How does a small protein hold on to a surface that mixes greasy patches with charged and polar groups? Nonpolar side chains must fit closely enough to displace water, while any polar group that becomes buried needs a new partner. The surface here belongs to a Peptidase M15A C-terminal domain-containing protein from Ignavibacteria, and the binder is a 76-residue minibinder with three helices and a loop for a tail. All structures and changes in binding come from computer prediction, with none measured in the lab.

Target: MRLTANFYLSEFTTSQVAERNGFRNEPNEKQIENLRLLCVNVLQPLREIISVPIIISSGFRSFVVNAAVGGRFNSQHLEGKAVDFTLPGMNLKEVFELIPKHFSFDQLIYEFEKWIHVSWNGEKNRNELLIAKKVYGVTKYERV

Starting binder: MSEQERRARRFGDEFEFLYRLVLRMLANGLISEDEAADLIKALQPIVRLYVRAQRAANGDDDDDDDEARSDGDSRP

Backbone model:
Amino acid sequence: MRLTANFYLSEFTTSQVAERNGFRNEPNEKQIENLRLLCVNVLQPLREIISVPIIISSGFRSFVVNAAVGGRFNSQHLEGKAVDFTLPGMNLKEVFELIPKHFSFDQLIYEFEKWIHVSWNGEKNRNELLIAKKVYGVTKYERV
Amino acid sequence: MSEQERRARRFGDEFEFLYRLVLRMLANGLISEDEAADLIKALQPIVRLYVRAQRAANGDDDDDDDEARSDGDSRP
Repeated sequence: MRLTANFYLSEFTTSQVAERNGFRNEPNEKQIENLRLLCVNVLQPLREIISVPIIISSGFRSFVVNAAVGGRFNSQHLEGKAVDFTLPGMNLKEVFELIPKHFSFDQLIYEFEKWIHVSWNGEKNRNELLIAKKVYGVTKYERV
Repeated sequence: MSEQERRARRFGDEFEFLYRLVLRMLANGLISEDEAADLIKALQPIVRLYVRAQRAANGDDDDDDDEARSDGDSRP
């Protein structure tokens, strides 16, 4: 299923954790629509600005997949409202700084200098900008 | 599909059902939001323990190289 010009549903539902453990990772229609809204409002226009592929490392998570990866009980990945992505060959921090100049979002997080987490919640968007770090082995979120 | 794969599929489906049961109890007013959150937090380690046991039974030592290691969506 094609969500937008450069994004297919399978990019958001593919999970190594699910495949390795035999778990289902199948979104319902509401969760698919949430993924489409995230694509329309953020990922597709971003892809067009940066002109390089956006590699989805985590998209939709079923409850069992979310538990398996240590996700929060109320993760936006459970609703199809969030994605984690990387940009091989680009400065990830610079793209993290670019996104707020062009888009609104619910959360935008630069996680451990390794990936970007972005979420979309429509009219309930918080435009919350965070950096996640490990400090003595503990995850800390800092507002930017 | 092997017997091991069928057991893993069933485990996953049973966890999904249990999670939905907690959400139904909340929706029906049988428990509070805080009680539902506490139950879900307490249930999640069951999946991690299952995955650990399944990995040990299969002799697979590189399970750590996927999205599971990202931590990625813990939010206030």

Each mutant is built on and compared with the incumbent, the best design so far. Substitutions always refer to the binder.

What does R75N do in the binder's tail?

Result: The predicted change is negligible, and the starting design stays. Arg75 only grazes the target's Arg72, Gln107, Ile109 and Tyr141, and the shorter, neutral Asn75 grazes just Arg72. There seems to be little interaction here to lose.

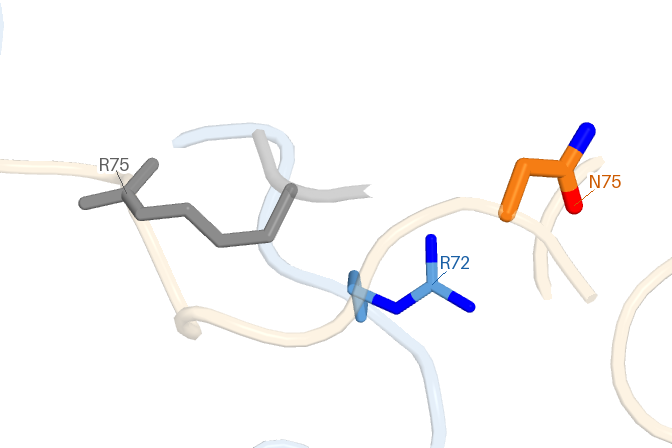
R75N near target Arg72, with the old side chain gray, the new one orange and target residues blue. Throughout, dashed lines are the polar contacts of just the one model drawn; the discussion ignores those that don't recur across predictions.

What happens when G72K adds a side chain to the tail?

Result: The mutant ties with the incumbent in silico and is not kept. Gly72 lies at the fringe of the target's Glu111 and His117, whereas Lys72 brushes target Thr139 and Tyr141. The new positive charge finds no steady partner.

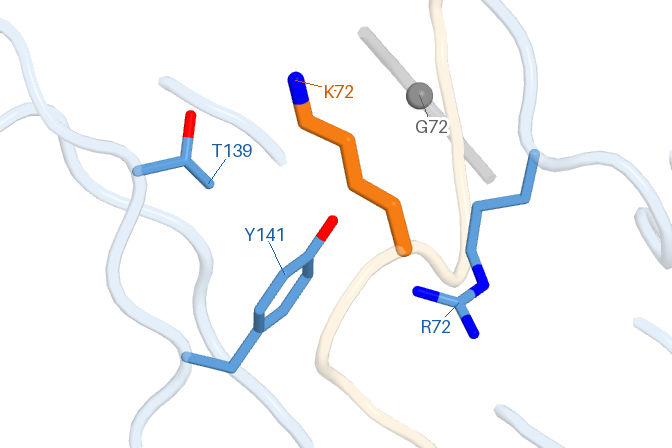
G72K with target Arg72, Thr139 and Tyr141.

How does F11W + E16D fare in helix 1?

Result: This is a predicted loss. Trp11 rests on target Phe23, just as Phe11 does. Glu16 hydrogen-bonds to target Ser62 and to the backbone of target Phe63 and Val64, but Asp16 keeps only the Val64 bond. Being one carbon shorter may limit its reach, though the bulkier tryptophan could also be responsible.

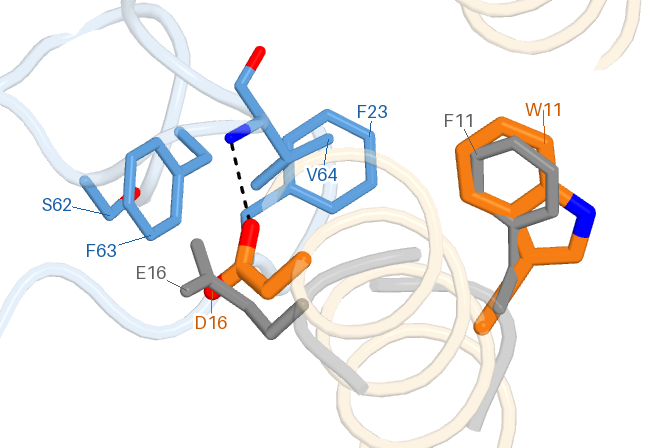
F11W + E16D with target Phe23, Ser62, Phe63 and Val64.

What about F11M + E16F at the same positions?

Result: The mutant underperforms badly in silico. No reliable pose emerges, so its contacts cannot be read. Met11 gives up the ring that meets target Phe23, and Phe16 cannot accept the hydrogen bonds that Glu16 does. Either change could contribute.

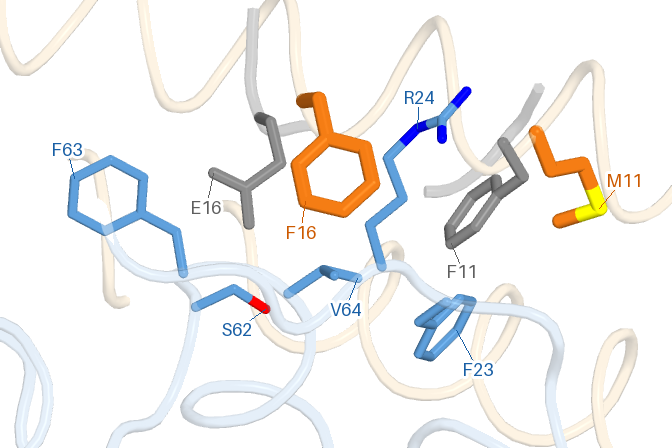
F11M + E16F laid onto the earlier pose, with target Phe23, Arg24, Ser62, Phe63 and Val64.

What comes of R48Y + P76W, in helix 2 and at the tip of the tail?

Result: A predicted gain makes this mutant the incumbent, and both substitutions carry forward. Tyr48 sits against target Ala68, as Arg48 did. Pro76 had no lasting contact, but Trp76 nestles against the target's Arg72, Gln107, Ile109 and Tyr141. It also hydrogen-bonds to that tyrosine and, through its backbone, to target Ser75 and Gln76.

The pose shifts, and binder Tyr19 gains a hydrogen bond to target Asn66. Tryptophan's broad ring and polar NH suit such a mixed surface and plausibly anchor the tail, although the pairing leaves each substitution's share uncertain.

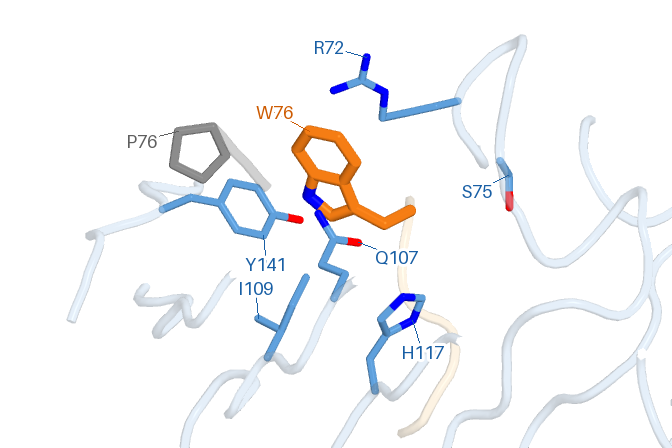
P76W with target Arg72, Ser75, Gln107, Ile109, His117 and Tyr141.

How does helix 1 respond to F11Y + G12F?

Result: The predicted loss is large. Gly12 hardly reaches target Val64, while Phe12 presses against both that residue and target Arg24. Meanwhile, Tyr11 gives up the contacts that Phe11 makes with target Phe23 and Val64. The added ring may displace its neighbor, or tyrosine's hydroxyl may suit the greasy patch poorly.

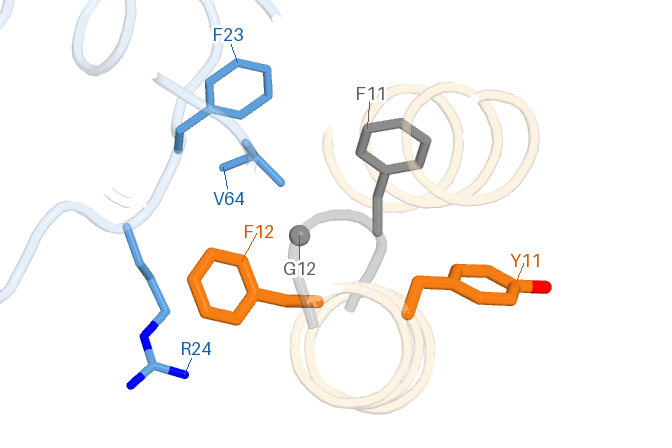
F11Y + G12F with target Phe23, Arg24 and Val64.

What is the effect of E33I in helix 2?

Result: It underperforms the incumbent in silico. Glu33 only skims target Phe73, and Ile33 makes no stable contact. Binder Leu26 and Ala36 also lose touch with that ring, and the Tyr19 bond to target Asn66 disappears. The effect appears indirect, perhaps because a β-branched residue is less suited to this helix.

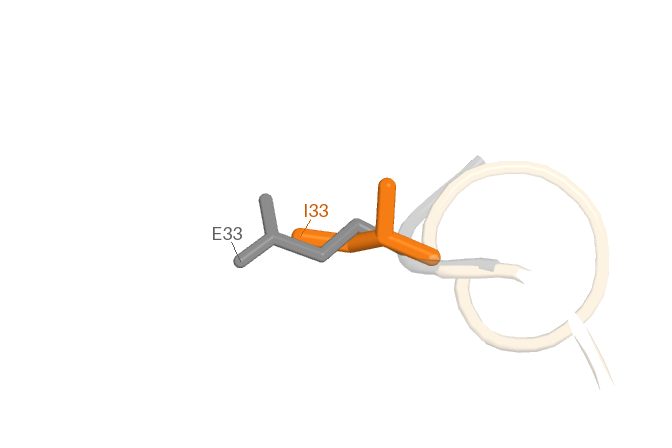
E33I, with no target residue near enough to be drawn.

What follows from R69G + S74E, in helix 3 and the tail?

Result: There is no clear predicted gain or loss, so the incumbent stays. Gly69 gives up the packing and hydrogen bond between Arg69 and target Val69. In the incumbent, Ser74 hydrogen-bonds to target Glu111 and His117, and through its backbone to target Arg61 and Asp84. Glu74 instead lies against target Arg72 in a shifted pose. The contacts do not explain why so much is surrendered at so little cost.

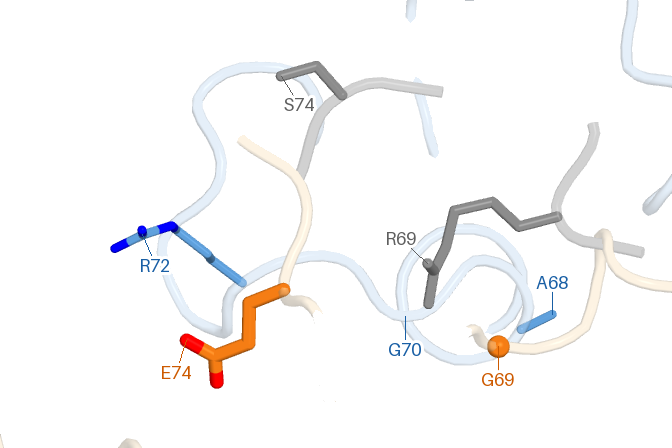
R69G + S74E with target Ala68, Gly70 and Arg72.

How does the tail fare with S74E + W76P?

Result: A large predicted loss follows. The pose shifts, Glu74 leaves the serine's polar network and merely grazes target Gln107, and Pro76 retains none of the tryptophan's packing or hydrogen bonds. Since S74E is tolerated alongside R69G, removing Trp76 is the likelier cause, though it is not tested alone.

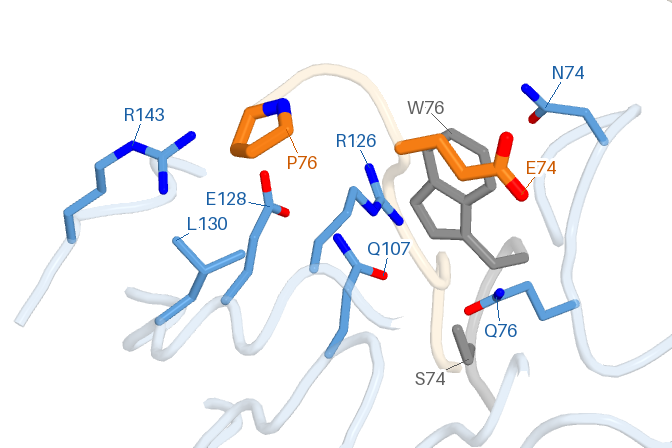
S74E + W76P with target residues including Gln76, Gln107, Glu128 and Arg143.

What does Q44M + G72N do in helix 2 and the tail?

Result: In silico, the mutant underperforms. Met44 still leans on target Ala67 but lacks the amide with which Gln44 bonds to the backbone of target Gly71. The pose moves, and Asn72 loses the backbone bond that Gly72 now makes to target Ser57. Either loss might matter. Position 72 accepted lysine earlier, but that was before the tail formed this bond.

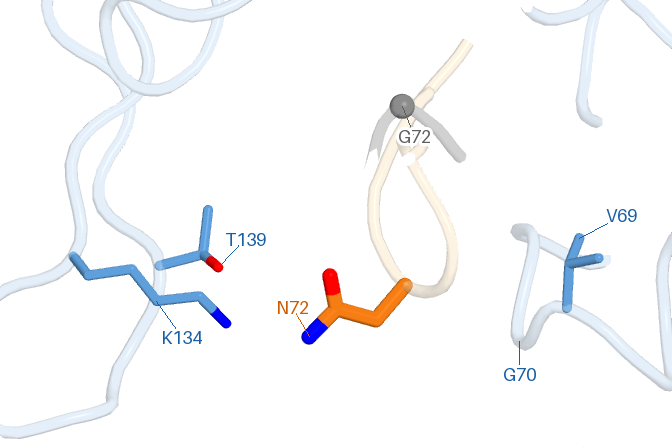
G72N with target Val69, Gly70, Lys134 and Thr139.

Where does Y19H + S74E, in helix 1 and the tail, leave the design?

Result: It comes out level in silico and is set aside. Tyr19 touches the target's Phe63, Phe73 and Leu78 and hydrogen-bonds to target Asn66 and the Phe73 backbone. The smaller His19 keeps only the Phe63 contact, and Glu74 again abandons the serine's network. In the shifted pose, binder Arg9, Asp13 and Glu16 pick up contacts with target Gly22, Arg24 and Ser62, respectively, which may compensate.

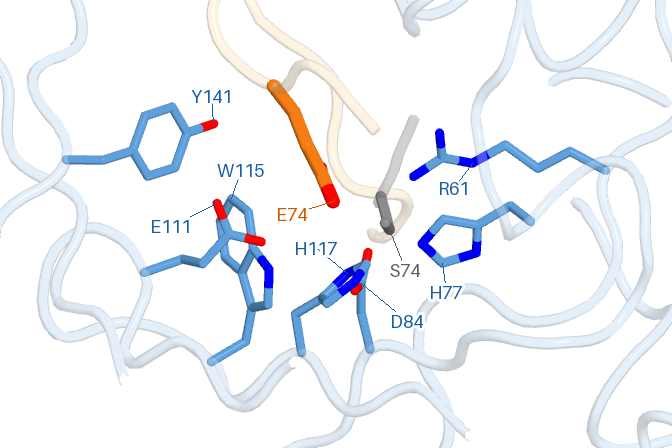
S74E with target residues including Arg61, Asp84, Glu111 and His117.

What does R75K change in the tail?

Result: The prediction is essentially unchanged, and Arg75 stays. Both residues form the same backbone-to-backbone hydrogen bond with target Arg72. Lysine preserves the positive charge, and this bond makes no use of arginine's guanidinium group.

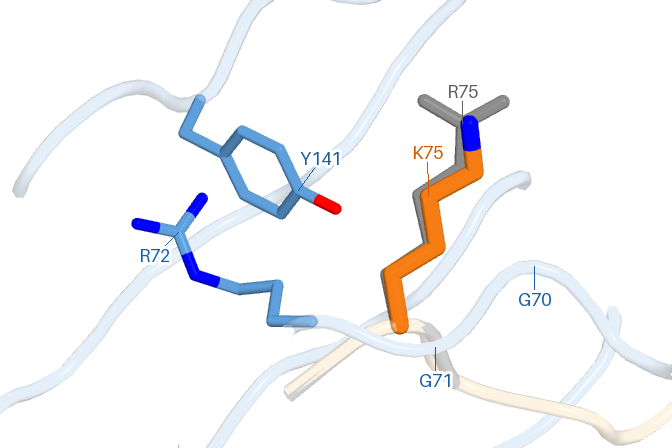
R75K with target Gly70, Gly71, Arg72 and Tyr141.

How does Y19T + Q44M perform across helices 1 and 2?

Result: This mutant underperforms by a wide margin in silico. Thr19 retains only the contact with target Phe63. Met44 loses both target Ala67 and the bond to target Gly71, and just brushes target Asn21. Histidine kept equally little at position 19 without a net penalty, so suspicion falls on losing Gln44, on losing a ring at 19, or on the two together.

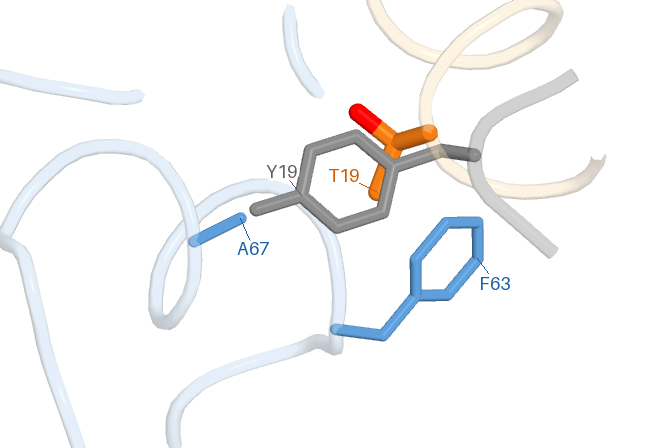
Y19T with target Phe63 and Ala67.

What happens to helix 2 with A36R + Y48R?

Result: The predicted loss is severe, and no dependable pose is found. In the incumbent, Ala36 sits against target Phe73 and Tyr48 against target Ala68. Arg48 was compatible with a pose in the starting design, so a long, charged Arg36 crowding the target's ring is a reasonable guess. The pair cannot settle the matter.

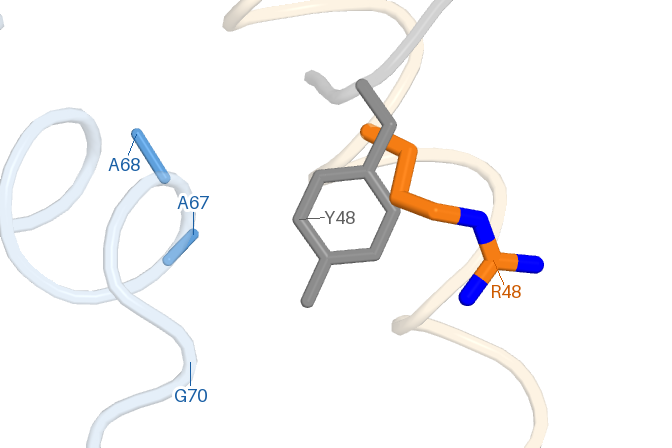
Y48R laid onto the earlier pose, with target Ala67, Ala68 and Gly70.

What does reversing a tail charge with R75E do?

Result: It brings a predicted loss. Arg75 lies near target Lys134, so a negative charge might seem a better match. Yet the pose shifts, and Glu75 rests on target Tyr141 without the backbone bond to target Arg72. Binder Asp71, Gly72 and Asp73 lose their links to target Lys114, Ser57 and Ser58, respectively. Another acid may unsettle an already acidic tail, although R69G + S74E sheds those same links without a clear penalty.

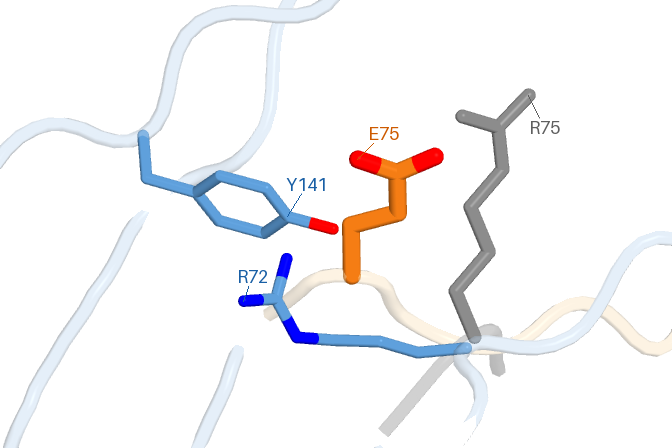
R75E with target Arg72 and Tyr141.

How does F15M play out in helix 1?

Result: The mutant outperforms the incumbent in silico and replaces it. Phe15 meets the target's Phe63, Val64 and Ala67, whereas Met15 meets only Val64. Elsewhere, binder Arg9 bonds to the backbone of target Gly22, Asp13 meets target Arg24, and Glu16 meets target Ser62, while the Tyr19 bond to target Asn66 is lost. A slimmer, more flexible side chain may let the helix settle better, but these trades do not fully explain the gain.

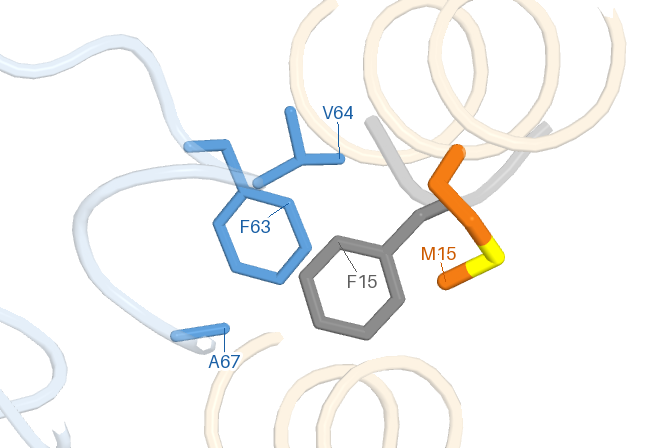
F15M with target Phe63, Val64 and Ala67.

The best design overall carries F15M + R48Y + P76W. It far outperforms the starting binder in silico, and its interface is predicted with confidence.

Final binder: MSEQERRARRFGDEMEFLYRLVLRMLANGLISEDEAADLIKALQPIVYLYVRAQRAANGDDDDDDDEARSDGDSRW

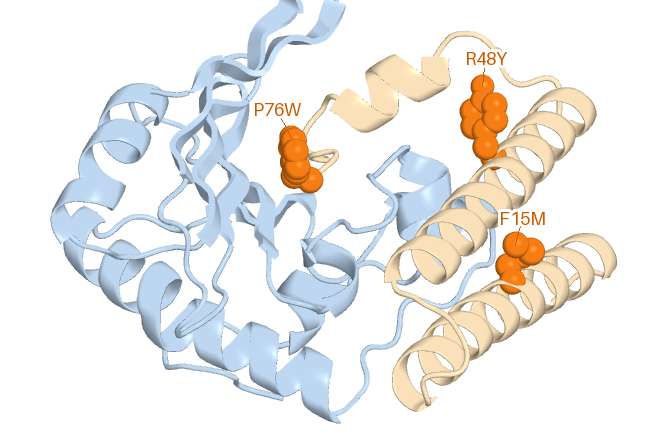
The final complex, with the target pale blue, the binder pale orange and the changed side chains as orange spheres.

What does this target want from a binder? The predictions favor nonpolar cover for its Phe23, Phe63, Val64, Ala67 and Phe73. Binder Phe11, Val47 and Val51 meet the first ring, Tyr19 and Leu43 the second, and Ala37, Ile40 and Lys41 the third. Position 15 does better with flexible methionine than with phenylalanine. Among these contacts, the predictions favor polar side chains long enough to reach the target's backbone, namely Glu16 and Gln44, though the evidence comes from paired substitutions. Binder Asp13 adds a salt bridge to target Arg24.

In the tail, they favor a large aromatic residue at 76, lying against the target's Arg72, Gln107, Ile109 and Tyr141. Tyr48 arrives with it and has no separately established benefit. Binder Ser74 is well connected but appears replaceable, and position 75 accepts lysine as readily as arginine.

The predictions weigh against glutamate at 75 and isoleucine at 33. Less certainly, they warn against bulk at 12 or 36, a small branched residue at 19, proline at 76, and shortening Glu16 or making position 16 or 44 nonpolar.